The target is VacJ from a Cytophagales bacterium.

Target sequence: MKITPIQDPGEEPLTVNRGIITVIPKQPFFEWFNKLAPDMPVQLEEFKENNGYLVTGNFADWEKVLKDNYRTMFENELWGMWTEPADWPVPRTFGLFKDWFDTKVSAIVYDLGSGPLQQQRG

Starting minibinder: EGRYPTRAQRLISRAIRRRKFSAEEIEELLEQVDERIERLEEKEEEARESGESEALAEQYGRKRKFYEGVFRPALREVLEEMR

Computed backbone of the complex, before any changes:
């Protein structure tokens, strides 16, 4: 007989009470970086892993959630490439953020990890 | 932090790998980076001693910090992978 045993009546994957925004650099972002660091220019091929930002808000209105969080995300993306704010673009408007980055959003985030989520200074 | 942002180093390391340098070429680049760092330190000092522009001295310093904290570590990382 080839009947597969019924799986352990396991737990549904848990979710977290956050949405997530994934920020994806566009050409203006890496052109800005390459002007600062021209000896070894980076290209789109190097941006294979993107930062995810856990957020709260009304996920029926992602434009507002983005608008409420873009300054923090923009600054963090810039800091990850160049820690000296004097060389960052100014002003850092929502319009400029959208010119420099694409975003992917999800209102549902599953936590497949074990143990409680912890926050740490990164 | 003594360590420059990990993301910039990872991206620069990938850019270095894409160029397919030999170990000898990486070693030559490391020498050029060390020379550039020294030259930037000299320019930093000169700009401050002249008193003409603190902003210029700070600009040289920011570039030096990038070479020290990102570019040099990225080259070392790639070279170590080649053994």
């Amino acid at each position: 007989m080839k009947i597969t045993p019924i799986q352990d009546p396991g737990e549904e994957p848990l979710t977290v009470n956050r949405g997530i925004i994934t920020v994806i650099p566009k050409q203006p972002f890496f052109e800005w970086f390459n002007k600062l660091a021209p000896d070894m220019p980076v290209q789109l091929e190097e941006f294979k892993e993107n930062n995810g930002y856990l957020v709260t808000g009304n996920f029926a209105d992602w434009e507002k959630v983005l608008k409420d969080n873009y300054r923090t995300m923009f600054e963090n993306e810039l800091w990850g490439m160049w820690t000296e704010p004097a060389d960052w673009p100014v002003p850092r408007t929502f319009g400029l953020f959208k010119d420099w980055f694409d975003t992917k959003v999800s209102a549902i985030v599953y936590d497949l990890g074990s143990g409680p989520l912890q926050q740490q200074r990164g | 932090e003594g360590r420059y942002p990990t993301r910039a180093q990872r991206l620069i390391s990938r850019a270095i790998r894409r160029r397919k340098f030999s170990a000898e070429e990486i070693e030559e680049l490391l020498e050029q980076v060390d020379e550039r760092i020294e030259r930037l330190e000299e320019k930093e000092e000169e700009a401050r001693e002249s008193g003409e522009s603190e902003a210029l001295a700070e600009q040289y310093g920011r570039k030096r910090k990038f070479y020290e904290g990102v570019f040099r570590p990225a080259l070392r990382e790639v070279l170590e992978e080649m053994r």

All structures and binding effects described here come from computation, not measurement.

## Candidate 1

The binder changes are alanine 15 to arginine and glycine 69 to arginine. Ala15 rests against target Glu46, while Gly69 has no steady contact. The variant's predicted grip neither tightens nor loosens appreciably. The arginines form salt bridges with target Glu46 and Glu84, but contacts lost by binder Pro5 and Ile12 may offset them. Neither change is kept.

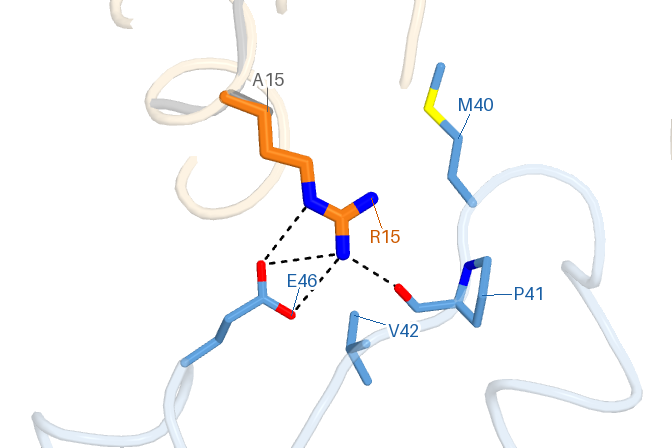
Alanine 15 to arginine near target Pro41 and Glu46, with the old binder overlaid on the new pose (old side chain gray, new orange, target blue). Only one of the repeated predictions is pictured each time, with dashes for its possible hydrogen bonds; the text follows the consensus of the predictions, so the two can differ.

## Candidate 2

This candidate changes arginine 7 to glutamine, alanine 15 to arginine and phenylalanine 66 to tryptophan. Arg7 pairs with target Glu77, Ala15 touches target Glu46, and Phe66 lies against target Phe33, Ala37 and Trp82. Relative to the incumbent, the best design so far, predicted affinity falls sharply. The binder shifts, and neutral Gln7 loses the salt bridge, a possible cause.

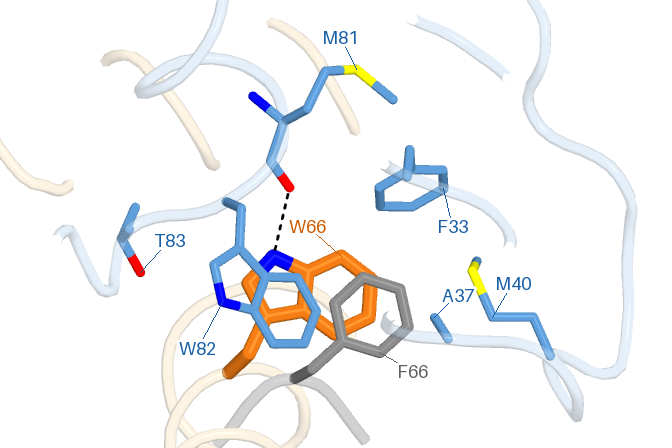
Phenylalanine 66 to tryptophan near target Phe33, Met81 and Trp82.

## Candidate 3

Arginine 18 to tyrosine and arginine 62 to tyrosine replace residues paired with target Glu46 and Asp87, respectively. Predicted binding deteriorates. The tyrosines touch target Glu46 and Glu84, but uncharged rings probably suit these acidic patches less well.

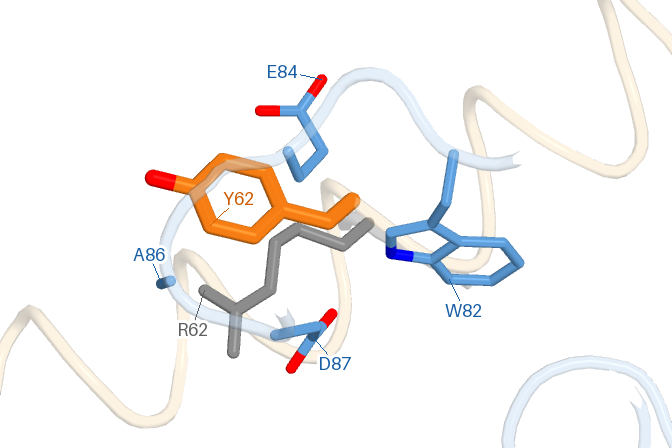
Arginine 62 to tyrosine near target Glu84 and Asp87.

## Candidate 4

The changes are glutamate 1 to tyrosine and proline 5 to threonine. Glu1 grazes target Trp79, while Pro5 rests on target Trp79, Gly80 and Thr83. All told, the variant is predicted to bind far more weakly. No reliable placement emerges, leaving the cause unclear.

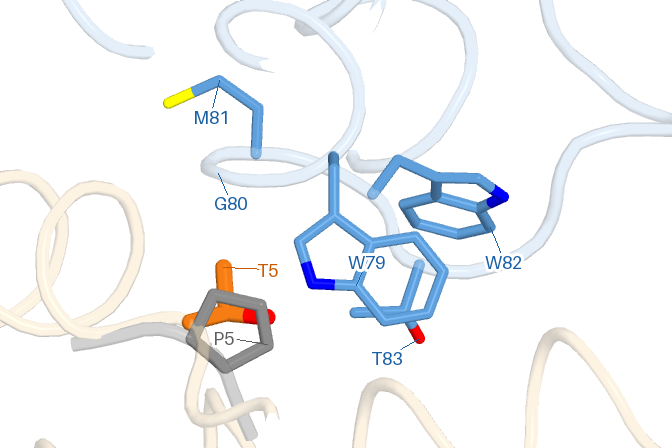
Proline 5 to threonine near target Trp79, Gly80 and Thr83.

## Candidate 5

Arginine 14 to lysine accompanies phenylalanine 66 to asparagine. Arg14 pairs with target Glu49 and hydrogen-bonds to the target's Glu46 backbone; Phe66 meets target Phe33 and Trp82. The modelled grip loosens greatly, and the binder's position becomes uncertain. Small, polar asparagine may be a poor partner for those aromatic rings.

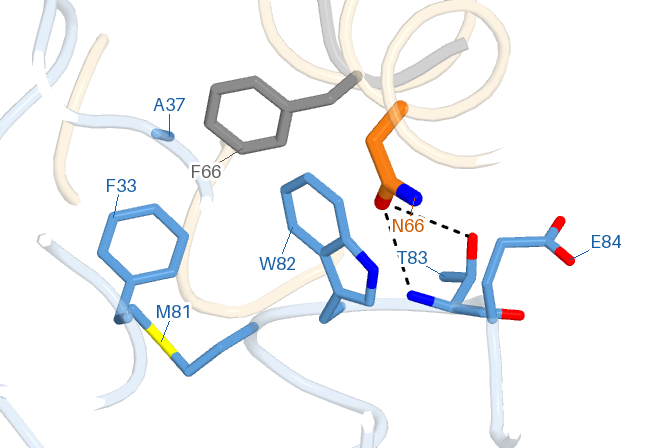
Phenylalanine 66 to asparagine near target Phe33 and Trp82.

## Candidate 6

Here the changes are proline 5 to alanine and arginine 36 to lysine. Pro5 touches target Trp79, Gly80 and Thr83, whereas Arg36 has no steady partner. They lower predicted affinity from the incumbent's baseline. Ala5 only brushes target Gly80, so reduced surface contact may contribute.

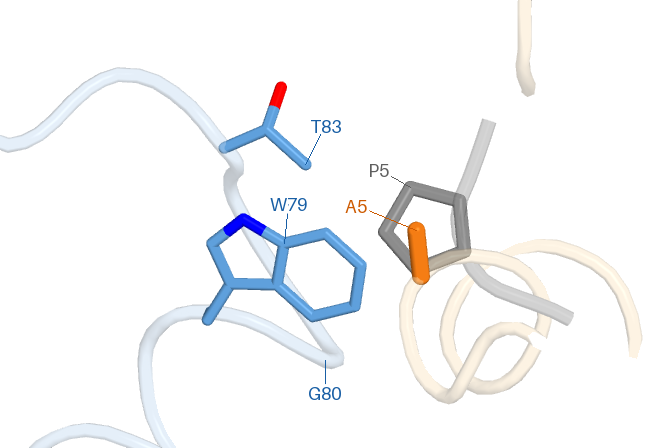
Proline 5 to alanine near target Trp79, Gly80 and Thr83.

## Candidate 7

This candidate combines glutamine 32 to lysine, serine 53 to leucine and phenylalanine 66 to tryptophan. Only Phe66 steadily touches the target, at Phe33, Ala37 and Trp82. Predicted binding deteriorates severely. Trp66 keeps those neighbours, and although binder Pro5, Arg14 and Arg18 shed contacts, this hardly explains so large a drop.

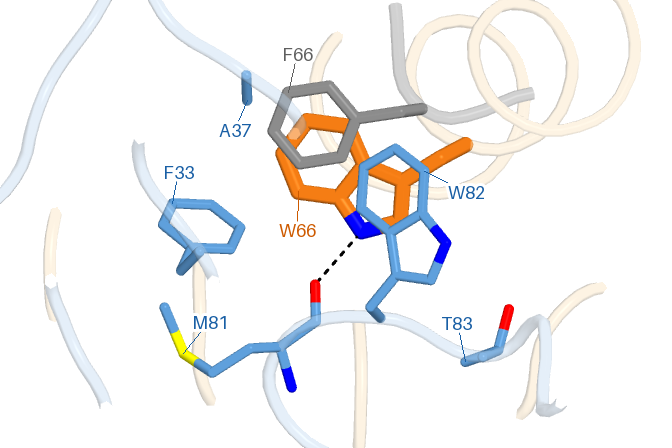
Phenylalanine 66 to tryptophan near target Phe33, Ala37 and Trp82.

## Candidate 8

The changes are tyrosine 4 to leucine, proline 5 to arginine and arginine 14 to glutamate. Tyr4 and Pro5 both touch target Thr83, and Arg14 pairs with target Glu49. Overall, the variant is expected to bind more weakly. None of the new residues holds a steady contact, and Glu14 plausibly repels target Glu46 and Glu49.

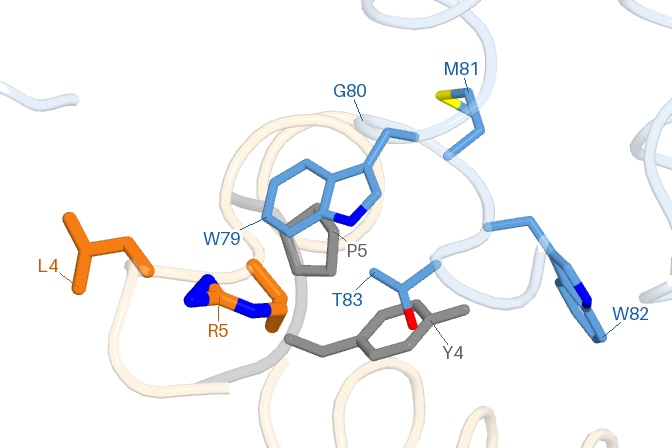
Proline 5 to arginine and tyrosine 4 to leucine near target Trp79 and Thr83.

## Candidate 9

Arginine 14 to methionine comes with arginine 19 to methionine. Arg14 engages target Glu46 and Glu49; Arg19 touches target Met40 and the Pro41 backbone. The computed grip loosens drastically, with no dependable binding arrangement. Methionine lacks arginine's charge and hydrogen-bond donors, which likely matter on this acidic surface.

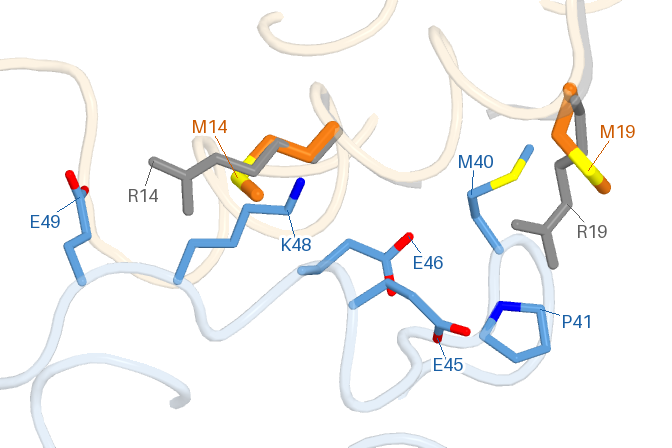
Arginine 14 to methionine and arginine 19 to methionine, overlaid on the earlier pose near target Pro41, Glu46 and Glu49.

## Candidate 10

Phenylalanine 66 to tryptophan is paired with proline 73 to alanine. Phe66 contacts target Phe33, Ala37 and Trp82, while Pro73 sits in the third helix without a steady target contact. The pair raises predicted affinity and is carried forward in the new incumbent.

Trp66 keeps those neighbours, reaches target Thr83 and hydrogen-bonds to the target's Met81 backbone, which phenylalanine's ring cannot do. Removing proline may also regularize the helix. Neither change earns sole credit, especially as tryptophan appeared in candidates 2 and 7.

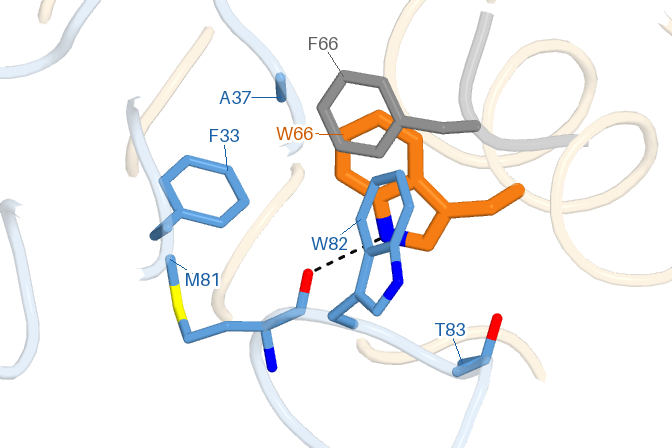
Phenylalanine 66 to tryptophan near target Phe33, Met81 and Thr83.

## Candidate 11

The changes are proline 5 to lysine and arginine 36 to lysine. In the incumbent, Pro5 touches target Gly80 and Thr83, and Arg36 pairs with target Asp39. Modelled binding deteriorates greatly. Lys36 preserves the salt bridge and Lys5 disengages. The binder shifts, pulling its Arg7 off target Phe47 and Met81, which may account for the loss.

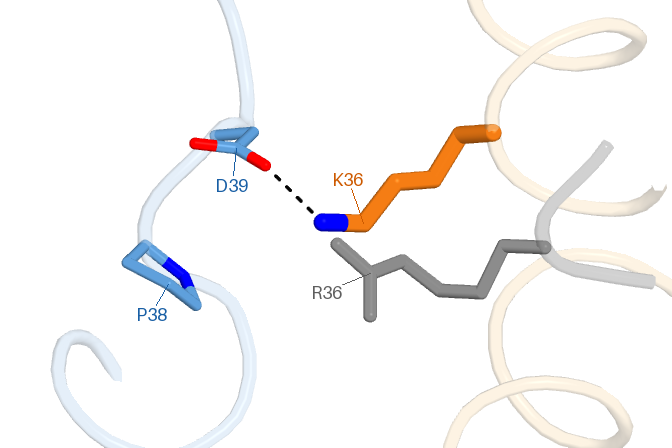
Arginine 36 to lysine near target Pro38 and Asp39.

## Candidate 12

This candidate makes arginine 7 to asparagine, arginine 36 to lysine and phenylalanine 71 to histidine. The arginines pair with target Glu77 and Asp39, respectively, and Phe71 covers target Asp39 and Met40. Altogether, the variant is predicted to bind much more weakly and cannot be placed reliably. Lost charge at 7 and added polarity at 71 are plausible causes.

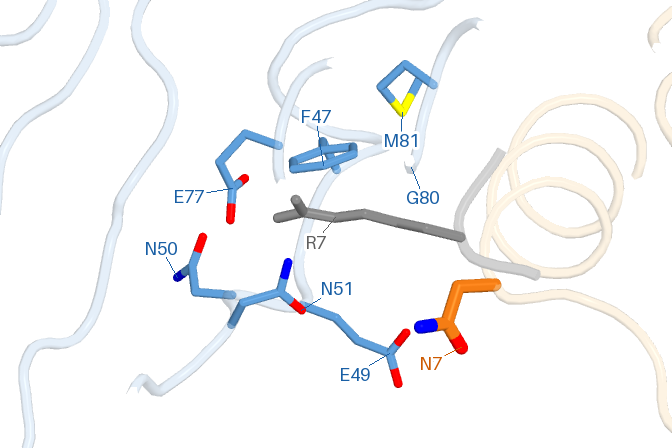
Arginine 7 to asparagine, overlaid on the earlier pose near target Phe47, Glu77 and Met81.

## Candidate 13

The changes are leucine 11 to phenylalanine, arginine 14 to lysine and tryptophan 66 to tyrosine. Leu11 touches target Val42, Glu46 and Phe47, Arg14 pairs with target Glu49, and Trp66 bonds to the target's Met81 backbone. The predicted grip loosens sharply, with no trustworthy complex to inspect. Phe11 may crowd its site, and Tyr66 may miss the backbone bond.

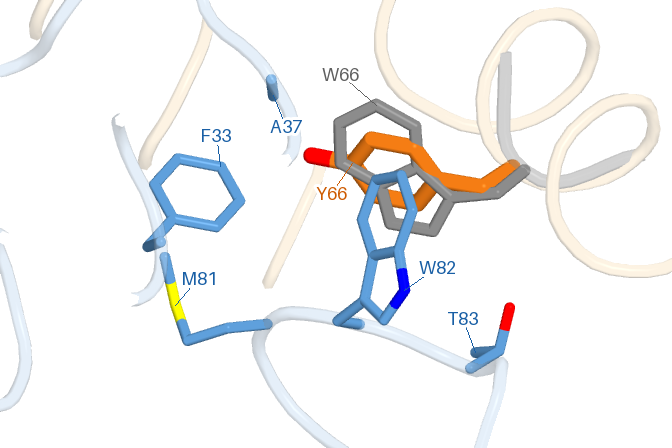
Tryptophan 66 to tyrosine, overlaid on the earlier pose near target Phe33, Met81 and Trp82.

## Candidate 14

Proline 5 to lysine joins isoleucine 16 to valine and phenylalanine 21 to methionine. Pro5 touches target Gly80 and Thr83; the other two lie against target Met40. The set raises computed affinity and becomes part of the incumbent.

Lys5 has no steady contact, showing that proline is dispensable here. Val16 still touches target Met40 and Met21 skims it, while binder Leu29 now reaches target Asp39 and Met40. The slimmer side chains may let the second helix approach, though no change is isolated.

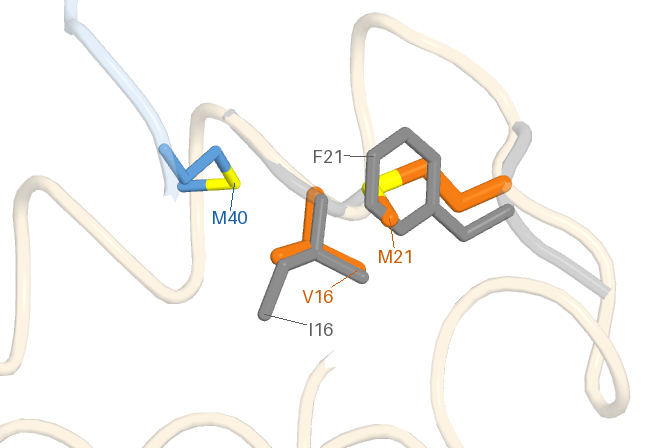
Isoleucine 16 to valine and phenylalanine 21 to methionine near target Met40.

## Candidate 15

The changes are arginine 7 to glutamine, alanine 15 to arginine and serine 50 to aspartate. Arg7 pairs with target Glu77, Ala15 grazes target Met40 and Glu46, and Ser50 has no steady partner. Predicted binding deteriorates. Arg15 pairs with target Glu46, but Gln7 loses its salt bridge and the shifted binder's Val16 leaves target Met40, probably outweighing the gain.

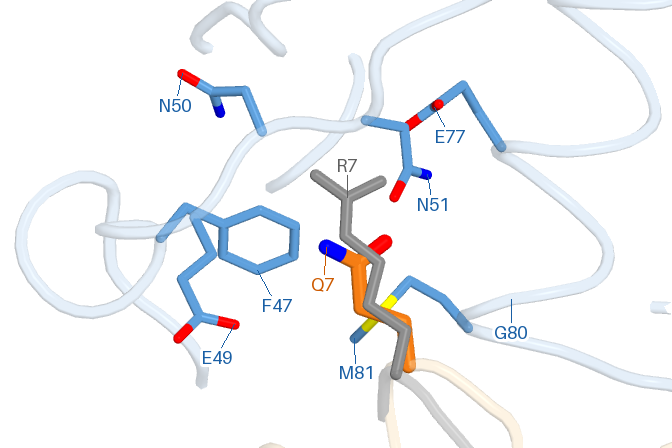
Arginine 7 to glutamine near target Phe47, Glu77 and Met81.

## Candidate 16

Arginine 7 to glutamine now accompanies lysine 65 to arginine and glutamate 68 to arginine. Only Arg7 steadily engages the target, including Phe47, Glu77 and Met81. On balance, the variant is expected to bind more weakly. The binder moves, Gln7 hydrogen-bonds to target Lys48 and Asn51, and Arg65 pairs with target Glu84. These additions apparently cannot replace Arg7's lost contacts.

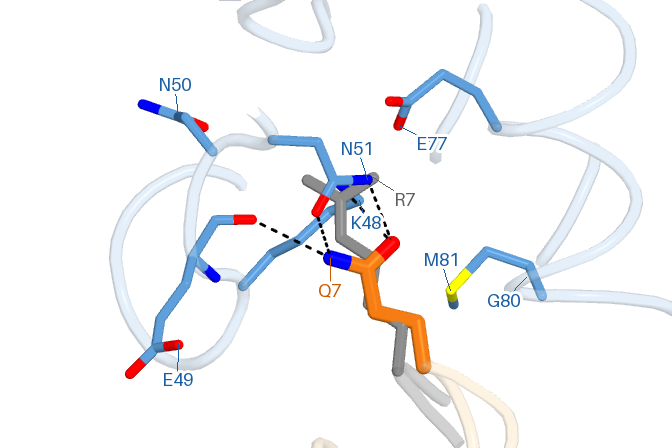
Arginine 7 to glutamine near target Lys48, Asn51 and Glu77.

## Candidate 17

Glycine 61 to alanine and lysine 65 to arginine alter residues without steady target contacts. The modelled grip loosens. Neither replacement engages the target, so the contacts do not explain the result.

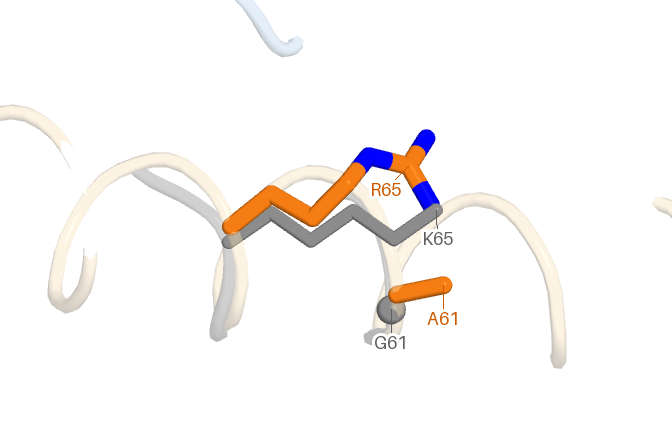
Lysine 65 to arginine and glycine 61 to alanine, with no target residue close enough to draw.

## Candidate 18

Alanine 15 to arginine and glycine 69 to arginine are applied to the current incumbent. Ala15 brushes target Met40 and Glu46, and Gly69 has no steady contact. The pair lowers predicted affinity. The salt bridges of candidate 1 return, but the binder shifts, separating its Leu11 from target Val42 and its Val16 from target Met40. Bulky arginines may disturb this repacked interface.

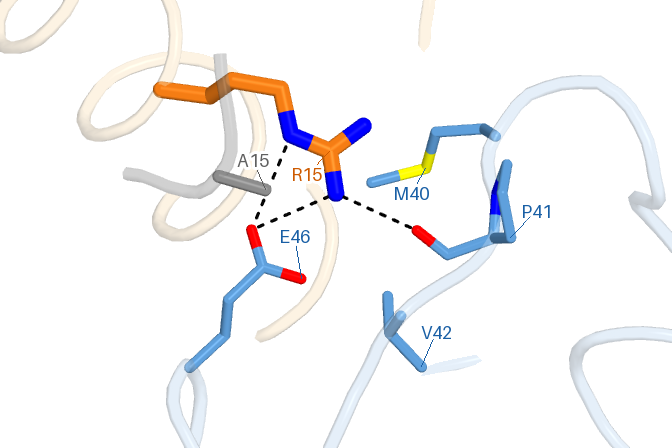
Alanine 15 to arginine near target Met40, Pro41 and Glu46.

## The best design and what the target favors

The best design is candidate 14, with a confidently modelled interface and stronger predicted binding than the start. It carries Lys5, Val16, Met21, Trp66 and Ala73.

Final sequence: EGRYKTRAQRLISRAVRRRKMSAEEIEELLEQVDERIERLEEKEEEARESGESEALAEQYGRKRKWYEGVFRAALREVLEEMR

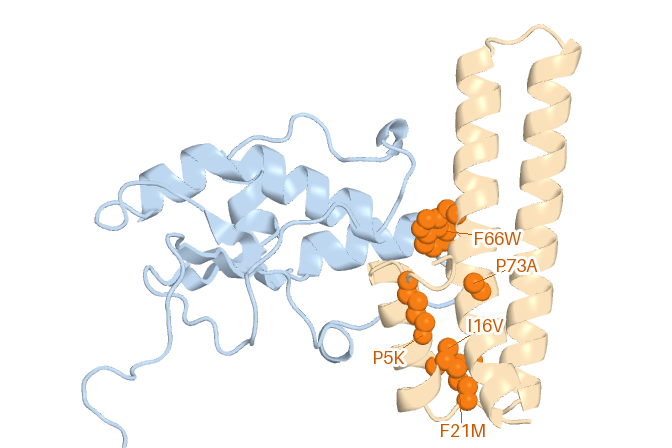
The final complex, with the target pale blue, the binder pale orange and changed side chains as orange spheres.

The predictions favor nonpolar contacts flanked by positive charges, although every change was tested in combination. Binder Trp66 supplies a large ring against target Phe33 and Trp82 and a hydrogen bond to the Met81 backbone. Binder Leu11 meets target Val42 and Phe47, while binder Ile12, Val16, Leu29 and Phe71 surround target Met40.

Arginine is favored at binder position 7 for target Glu77, at 14 for Glu49, at 19 for Glu46, at 36 for Asp39 and at 62 for Glu84. Every candidate replacing one of these fares worse in prediction, even with lysine at 14 or 36. The predictions also discourage asparagine or tyrosine at 66, and extra arginines at 15 and 69, whose salt bridges bring no net gain and can come at the expense of nonpolar packing.